Client: The target is a putative archaeal addiction module toxin of the RelE/StbE family.

Target sequence: MAFRPLLPSHFHKQFKKLTKKDAALEQRFGKKIKAICENPEIGEPKSHNLKGLRGDHVDPFVIIYGVFGDFIVFVHVDHHDKAYAAAYEIAKALTEDEGLLATLAKVGVTSEELVAFVKSIGK

Starting minibinder: MKELSEDELDKIPYALSDFLLIINGFDISAIFKFIDKAYKVLKKYNEEISKAFPSSTKSEFIIKILDEMEKNKESLKNEDEAVEFLEKLILKN

The predicted pose of the binder on its target:
């Protein structure tokens, strides 16, 4: 069964920023998001401070995400030169995203479960 | 609920759009169009929202909208219908 995507507000804003007036790139990102939800193992597992996250390329960009229960949390997207340096702090801020918390509550996922996921990154 | 701040008006459409993506299978282009239009609806009817949901937190308001969207999944075929649904839900209460 396919995983369900979670697109926190930062990821939405990055996606919009990068694909502004570039319909071809927008379509490539959308296809990759769908593919990741069908099989999250297609992205490369990360290590060190990003252990627990995966990255998959839509060159020259990389989409950074994590498996969270039956969901894929899409953390960040940026040019591959910059994406990984920013990803840790972006992931840590997920617990402050009220829209994400409301969506998770609707589907029966507690804020404590999200906090545990975020704390596990880099461990 | 107190009237929504500009920060809340900016963020709530993203939360609602995740549901449309997951449940109704909207493509990404439709999601961004929904976000822009939903922002305008929320801003236009901010006072009505505050009166219709007087004891709700922001999270409870979002959940109530998501519950109604789930119940009415069949009528949410595109971003315009989703925006119209949101507007009618606000004004109905």
């Amino acid at each position: 069964m396919a995983f369900r995507p979670l697109l926190p507000s930062h990821f939405h804003k990055q996606f919009k920023k990068l694909t502004k007036k570039d319909a071809a790139l927008e379509q490539r990102f959308g296809k990759k998001i769908k593919a990741i939800c069908e099989n999250p193992e297609i992205g490369e597992p990360k290590s060190h401070n990003l252990k627990g996250l995966r990255g998959d390329h839509v060159d020259p960009f990389v989409i950074i995400y994590g498996v969270f229960g039956d969901f894929i949390v899409f953390v960040h997207v940026d040019h591959h030169d910059k994406a990984y340096a920013a990803a840790y702090e972006i992931a840590k801020a997920l617990t402050e995203d009220e829209g994400l918390l409301a969506t998770l509550a609707k589907v029966g996922v507690t804020s404590e479960e999200l906090v545990a996921f975020v704390k596990s990154i880099g461990k | 609920m107190k009237e929504l701040s500009e920060d809340e008006l900016d963020k709530i459409p993203y939360a609602l759009s995740d549901f449309l993506l997951i449940i109704n299978g909207f493509d990404i282009s439709a999601i961004f169009k929904f976000i822009d239009k939903a922002y305008k609806v929320l801003k236009k009817y901010n006072e009505e929202i505050s009166k219709a949901f007087p004891s709700s937190t922001k999270s409870e308001f979002i959940i109530k909208i998501l519950d109604e969207m789930e119940k009415n999944k069949e009528s949410l075929k595109n971003e315009d219908e989703a925006v119209e649904f949101l507007e009618k839900l606000i004004l109905k209460n």

Consultant: All the structures and outcomes we discuss are model predictions, and none is an experimental finding.

Client: What does p.Phe19Tyr do in the binder's first helix?

Consultant: It is expected to leave affinity about the same. Neither version has a reliable placement on the target, so the added hydroxyl cannot be judged from contacts. The starting design remains the running best.

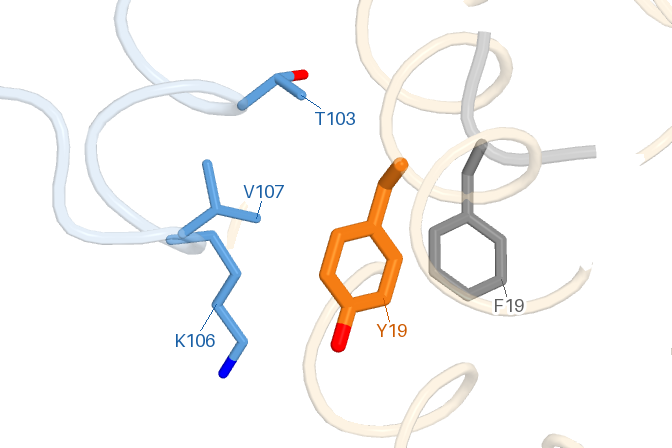
Binder substitution p.Phe19Tyr, with the old side chain gray, the new one orange, and target Thr103, Lys106 and Val107 blue. In every panel, a dashed line is a polar contact in that particular model; the text follows the consensus of the predictions, so the two can differ.

Client: And p.Phe32Val, in the second helix?

Consultant: This mutant is a comparable predicted binder and is not kept. Trading the aromatic ring for a small branched side chain leaves the binding arrangement uncertain.

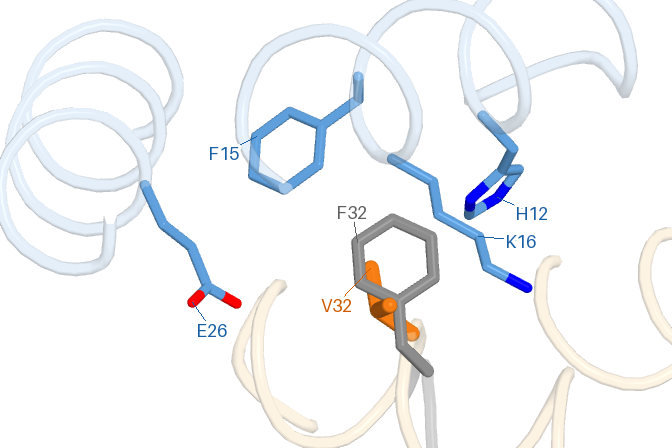
Substitution p.Phe32Val with target His12, Phe15, Lys16 and Glu26.

Client: What about p.Lys58Asn, in the third helix?

Consultant: Predicted affinity hardly moves. With a neutral amide replacing the positive charge, the binder still has no well-defined position, and the running best stands.

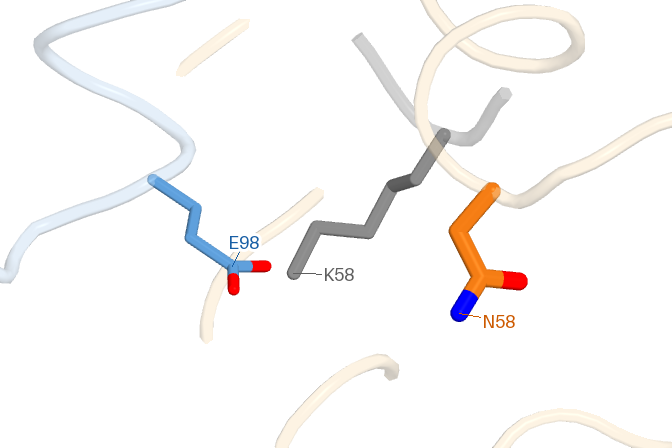
Substitution p.Lys58Asn with target Glu98.

Client: How does p.Ser17Tyr fare in the first helix?

Consultant: It gives neither a better nor a poorer predicted binder. The much larger side chain does not settle how the proteins meet, so Ser17 stays.

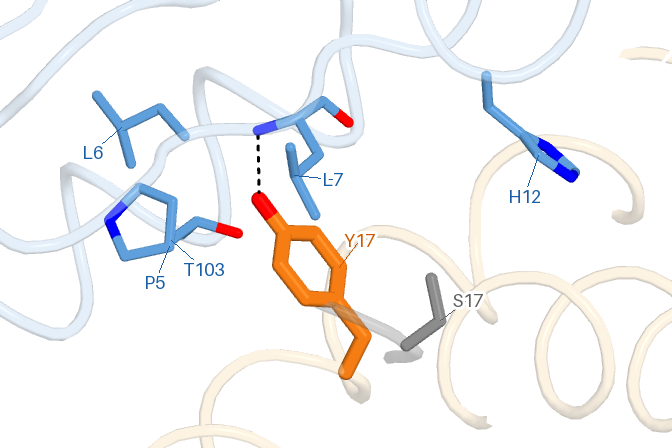
Substitution p.Ser17Tyr with target Pro5, Leu6, Leu7, His12 and Thr103.

Client: What happens with p.Phe32His?

Consultant: The modelled interface improves, and this mutant becomes the running best. The binder now has a credible placement, with its His32 hydrogen-bonding to target His12 and resting against target Phe15 and Lys16. Histidine offers a flat ring together with polar nitrogens, a combination that phenylalanine and valine lack and that probably suits this partly polar patch.

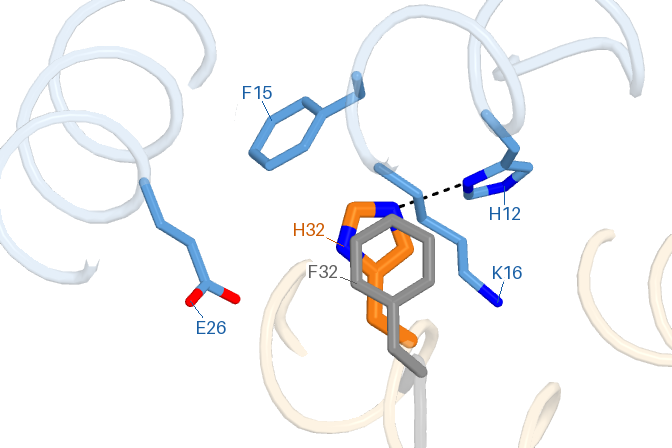
Substitution p.Phe32His with target His12, Phe15, Lys16 and Glu26.

Client: With His32 in place, what does p.Tyr14Arg do in the first helix?

Consultant: It is expected to reduce affinity. Binder Tyr14 lies against target Ser9, His12 and Lys13, whereas with arginine the whole placement becomes uncertain. Losing the ring and bringing a positive charge near Lys13 may both contribute.

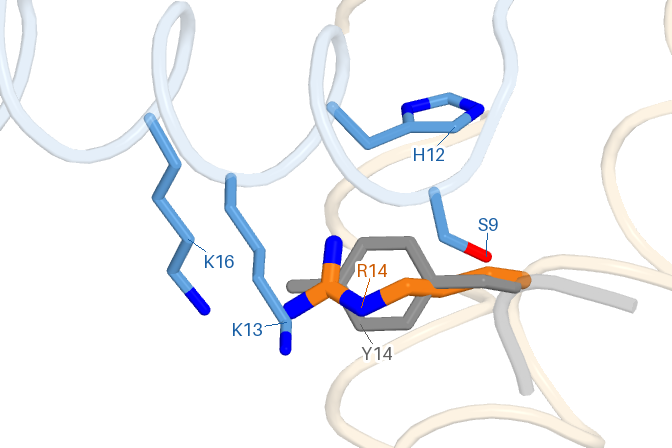
Substitution p.Tyr14Arg with target Ser9, His12, Lys13 and Lys16.

Client: And p.Leu21Trp, further along that helix?

Consultant: That mutant is a poorer predicted binder. Binder Leu21 makes nonpolar contact with target Pro5 and Leu7, and tryptophan leaves no dependable arrangement. Its double ring is presumably too bulky for the spot.

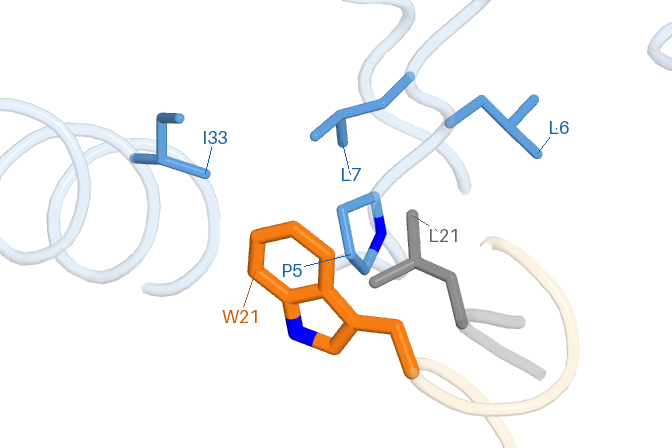
Substitution p.Leu21Trp with target Pro5, Leu6, Leu7 and Ile33.

Client: What comes of p.Asp18Asn, also in the first helix?

Consultant: Expected affinity is essentially unchanged, so Asp18 stays. Asparagine removes a negative charge near target Asp97, keeps contact with target Thr103 and hydrogen-bonds to the backbone of target Leu7. Meanwhile, binder His32 switches its hydrogen bond from target His12 to Glu26. The local changes look helpful but bring no net gain.

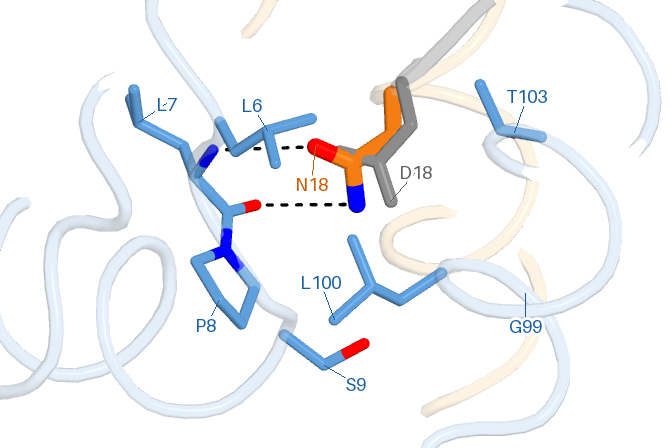
Substitution p.Asp18Asn with target residues including Leu7 and Thr103.

Client: How about p.Asp67Ser, in the third helix?

Consultant: The modelled interface deteriorates. Binder Asp67 forms a salt bridge with target Lys106, while serine offers only a hydrogen bond to it. A neutral hydroxyl seems an inadequate replacement for the charge pair.

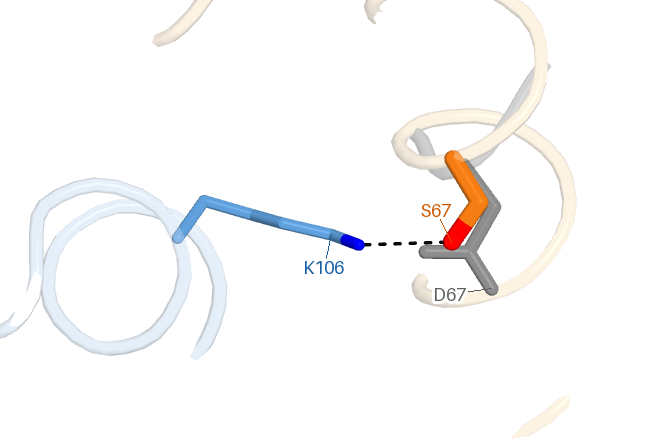
Substitution p.Asp67Ser with target Lys106.

Client: What does p.Ala15Gly do in the first helix?

Consultant: It yields a far better predicted binder, the new running best. Binder Ala15 only grazes target Gly99 and Thr103, and glycine just brushes target Ser9 and Gly99. The larger changes are elsewhere. Binder Asp18 is no longer close to target Asp97, and now contacts target Leu7 and hydrogen-bonds to its backbone. Binder Ser59 meets target Glu98, although binder Ile22 loses target Thr103. Glycine usually costs helix stability, but removing the methyl may let this helix seat more favorably.

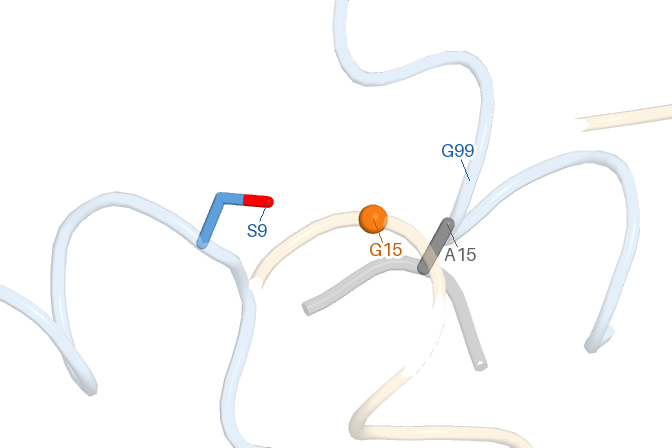
Substitution p.Ala15Gly with target Ser9 and Gly99.

Client: What does p.Asp18Asn do now that Gly15 is present?

Consultant: Here it is expected to reduce affinity sharply. Asparagine keeps the hydrogen bond to the target Leu7 backbone, but leans on target Thr103 instead of Leu7. Binder Phe19 and Glu70 lose their packing with target Lys106, and binder Ser59 loses target Glu98. New contacts, including a hydrogen bond from the binder's Gly15 backbone to Thr103, evidently do not compensate. Perhaps, with the like-charge pairing already gone, neutralizing Asp18 only disturbs the fit.

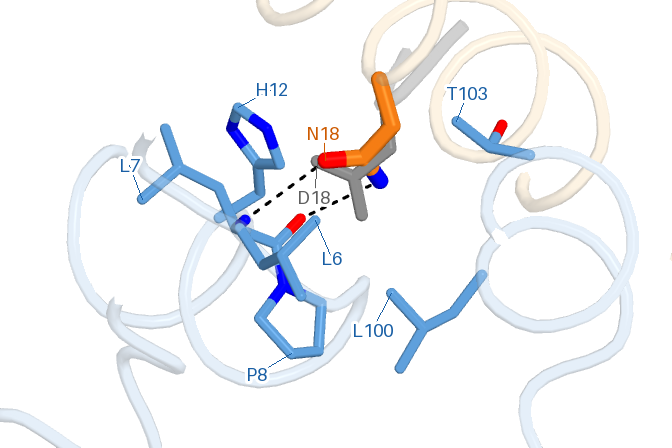
Substitution p.Asp18Asn with target residues including Leu7, His12 and Thr103.

Client: And p.Ile62Met, in the third helix?

Consultant: The result is a poorer predicted binder. Binder Ile62 scarcely reaches target Gly99, while methionine lies against both Glu98 and Gly99. However, binder Asp18 loses its packing with target Leu7, as does binder Ser59 with Glu98. The longer side chain may gain its contacts at the expense of others.

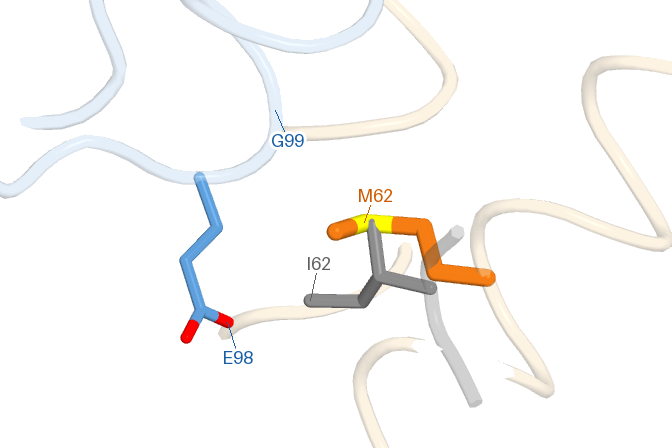
Substitution p.Ile62Met with target Glu98 and Gly99.

Client: Back in the first helix, how does p.Phe19Thr fare?

Consultant: The modelled interface deteriorates badly. Binder Phe19 rests against target Lys106, and with threonine the binder cannot be placed with confidence. The ring probably covers the lysine's hydrocarbon stem in a way that a short polar side chain cannot.

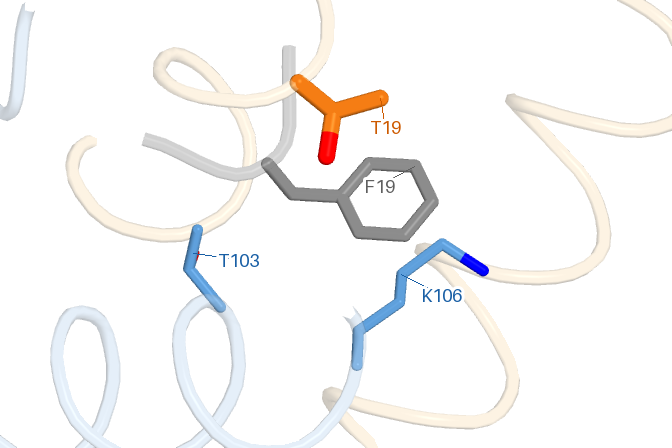
Substitution p.Phe19Thr with target Thr103 and Lys106.

Client: What about p.Lys58Leu, in the third helix?

Consultant: It is expected to enhance affinity, and it joins His32 and Gly15 in the running best. Neither lysine nor leucine touches the target consistently, so the contacts do not explain the gain. An effect on the binder's own fold is possible.

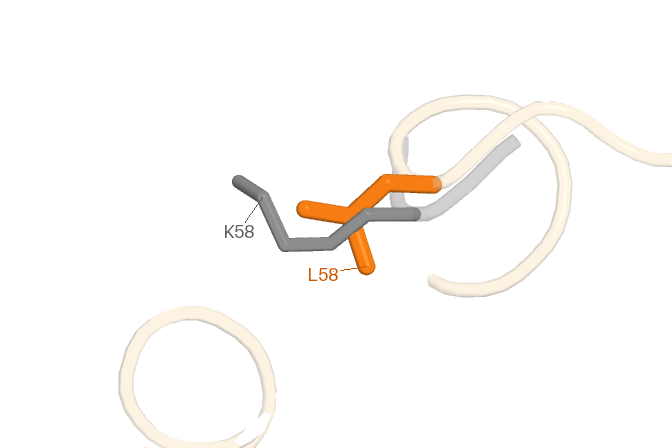
Substitution p.Lys58Leu, with no target residue near enough to draw.

Client: What happens with p.Asp67Gln?

Consultant: This mutant is a much poorer predicted binder. The salt bridge to target Lys106 disappears, and glutamine finds no lasting contact in its place. Together with the serine result, this suggests that the negative charge matters.

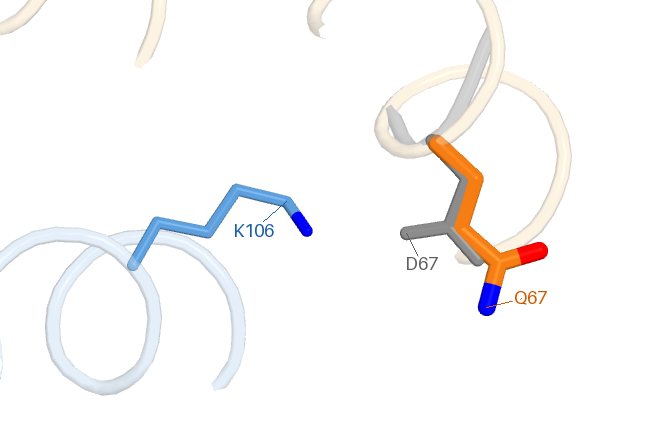
Substitution p.Asp67Gln with target Lys106.

Client: And next door, p.Leu66Met?

Consultant: The modelled interface deteriorates. Binder Leu66 lightly touches target Gly99, Ala102, Thr103 and Lys106, and methionine sits more firmly against all but Thr103. Binder Ser17 also gains a hydrogen bond to target His12. Yet binder Ile23 loses target Lys106 and Val107, and binder Glu70 loses its packing with Lys106. Those losses may outweigh the gains.

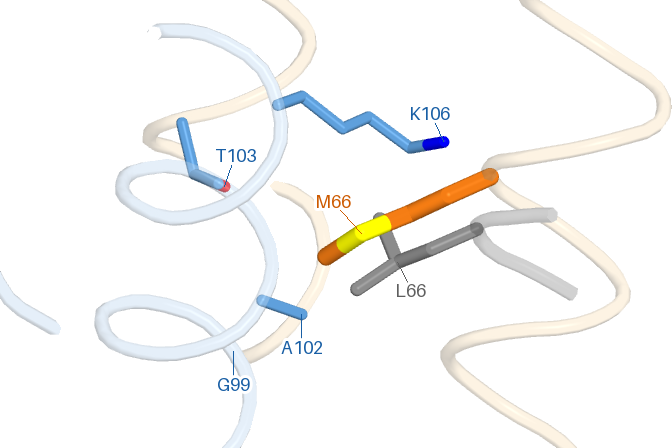
Substitution p.Leu66Met with target Gly99, Ala102, Thr103 and Lys106.

Client: What does p.Asp18Asn do with Leu58 also present?

Consultant: It is expected to reduce affinity. Asparagine keeps contact with target Thr103 and adds target Leu100, but loses the hydrogen bond to the target Leu7 backbone. That bond cannot be the whole story, since the previous Asn18 mutant keeps it and still suffers. The preference for aspartate appears to depend on the fit that comes with Gly15.

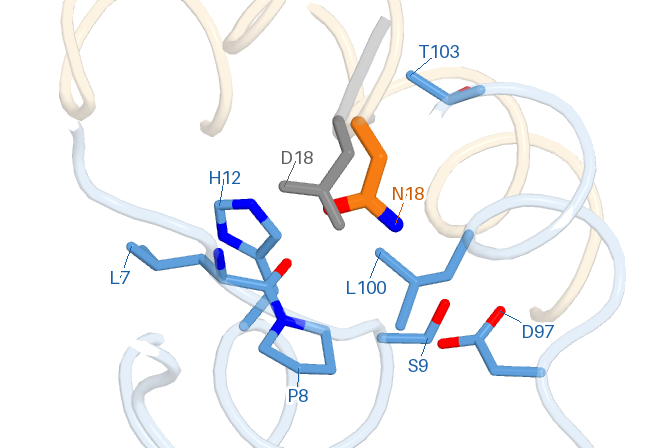
Substitution p.Asp18Asn with target residues including Leu7, Asp97, Leu100 and Thr103.

Client: Which design comes out best overall?

Consultant: The one carrying p.Ala15Gly, p.Phe32His and p.Lys58Leu. It is a far better predicted binder than the start, with a confidently modelled interface.

Its sequence: MKELSEDELDKIPYGLSDFLLIINGFDISAIHKFIDKAYKVLKKYNEEISKAFPSSTLSEFIIKILDEMEKNKESLKNEDEAVEFLEKLILKN

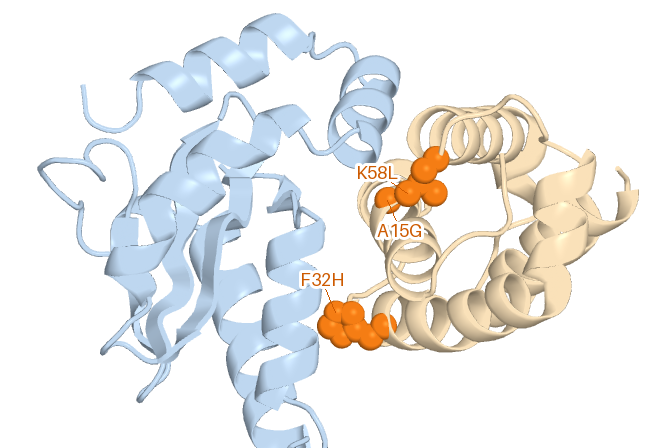
The final complex, with the target pale blue, the binder pale orange and the side chains that differ from the start as orange spheres.

Client: So what does this target want from a binder?

Consultant: In the binder's first helix, the predictions favor an aromatic Tyr14 against target His12 and Lys13, a tiny Gly15, and, alongside that glycine, Asp18 at the target Leu7 backbone. They also favor a ring at Phe19 against target Lys106 and a medium-sized nonpolar Leu21 against target Pro5 and Leu7.

In the second helix, they favor the polar ring of His32 beside target His12, Phe15 and Lys16. In the third, they favor an acidic Asp67 paired with target Lys106, plus Leu58 for reasons that remain unclear. Binder Asp10, Asp36 and Glu70 form salt bridges with target Lys13, Lys16 and Lys106 respectively, and binder Ile22, Ile23 and Ile28 add nonpolar contact, though no mutant tests these positions.

The predictions argue against arginine at binder position 14, threonine at 19, great bulk at 21, a neutral side chain at 67, and methionine at 62 or 66, where extra local contact comes with losses elsewhere.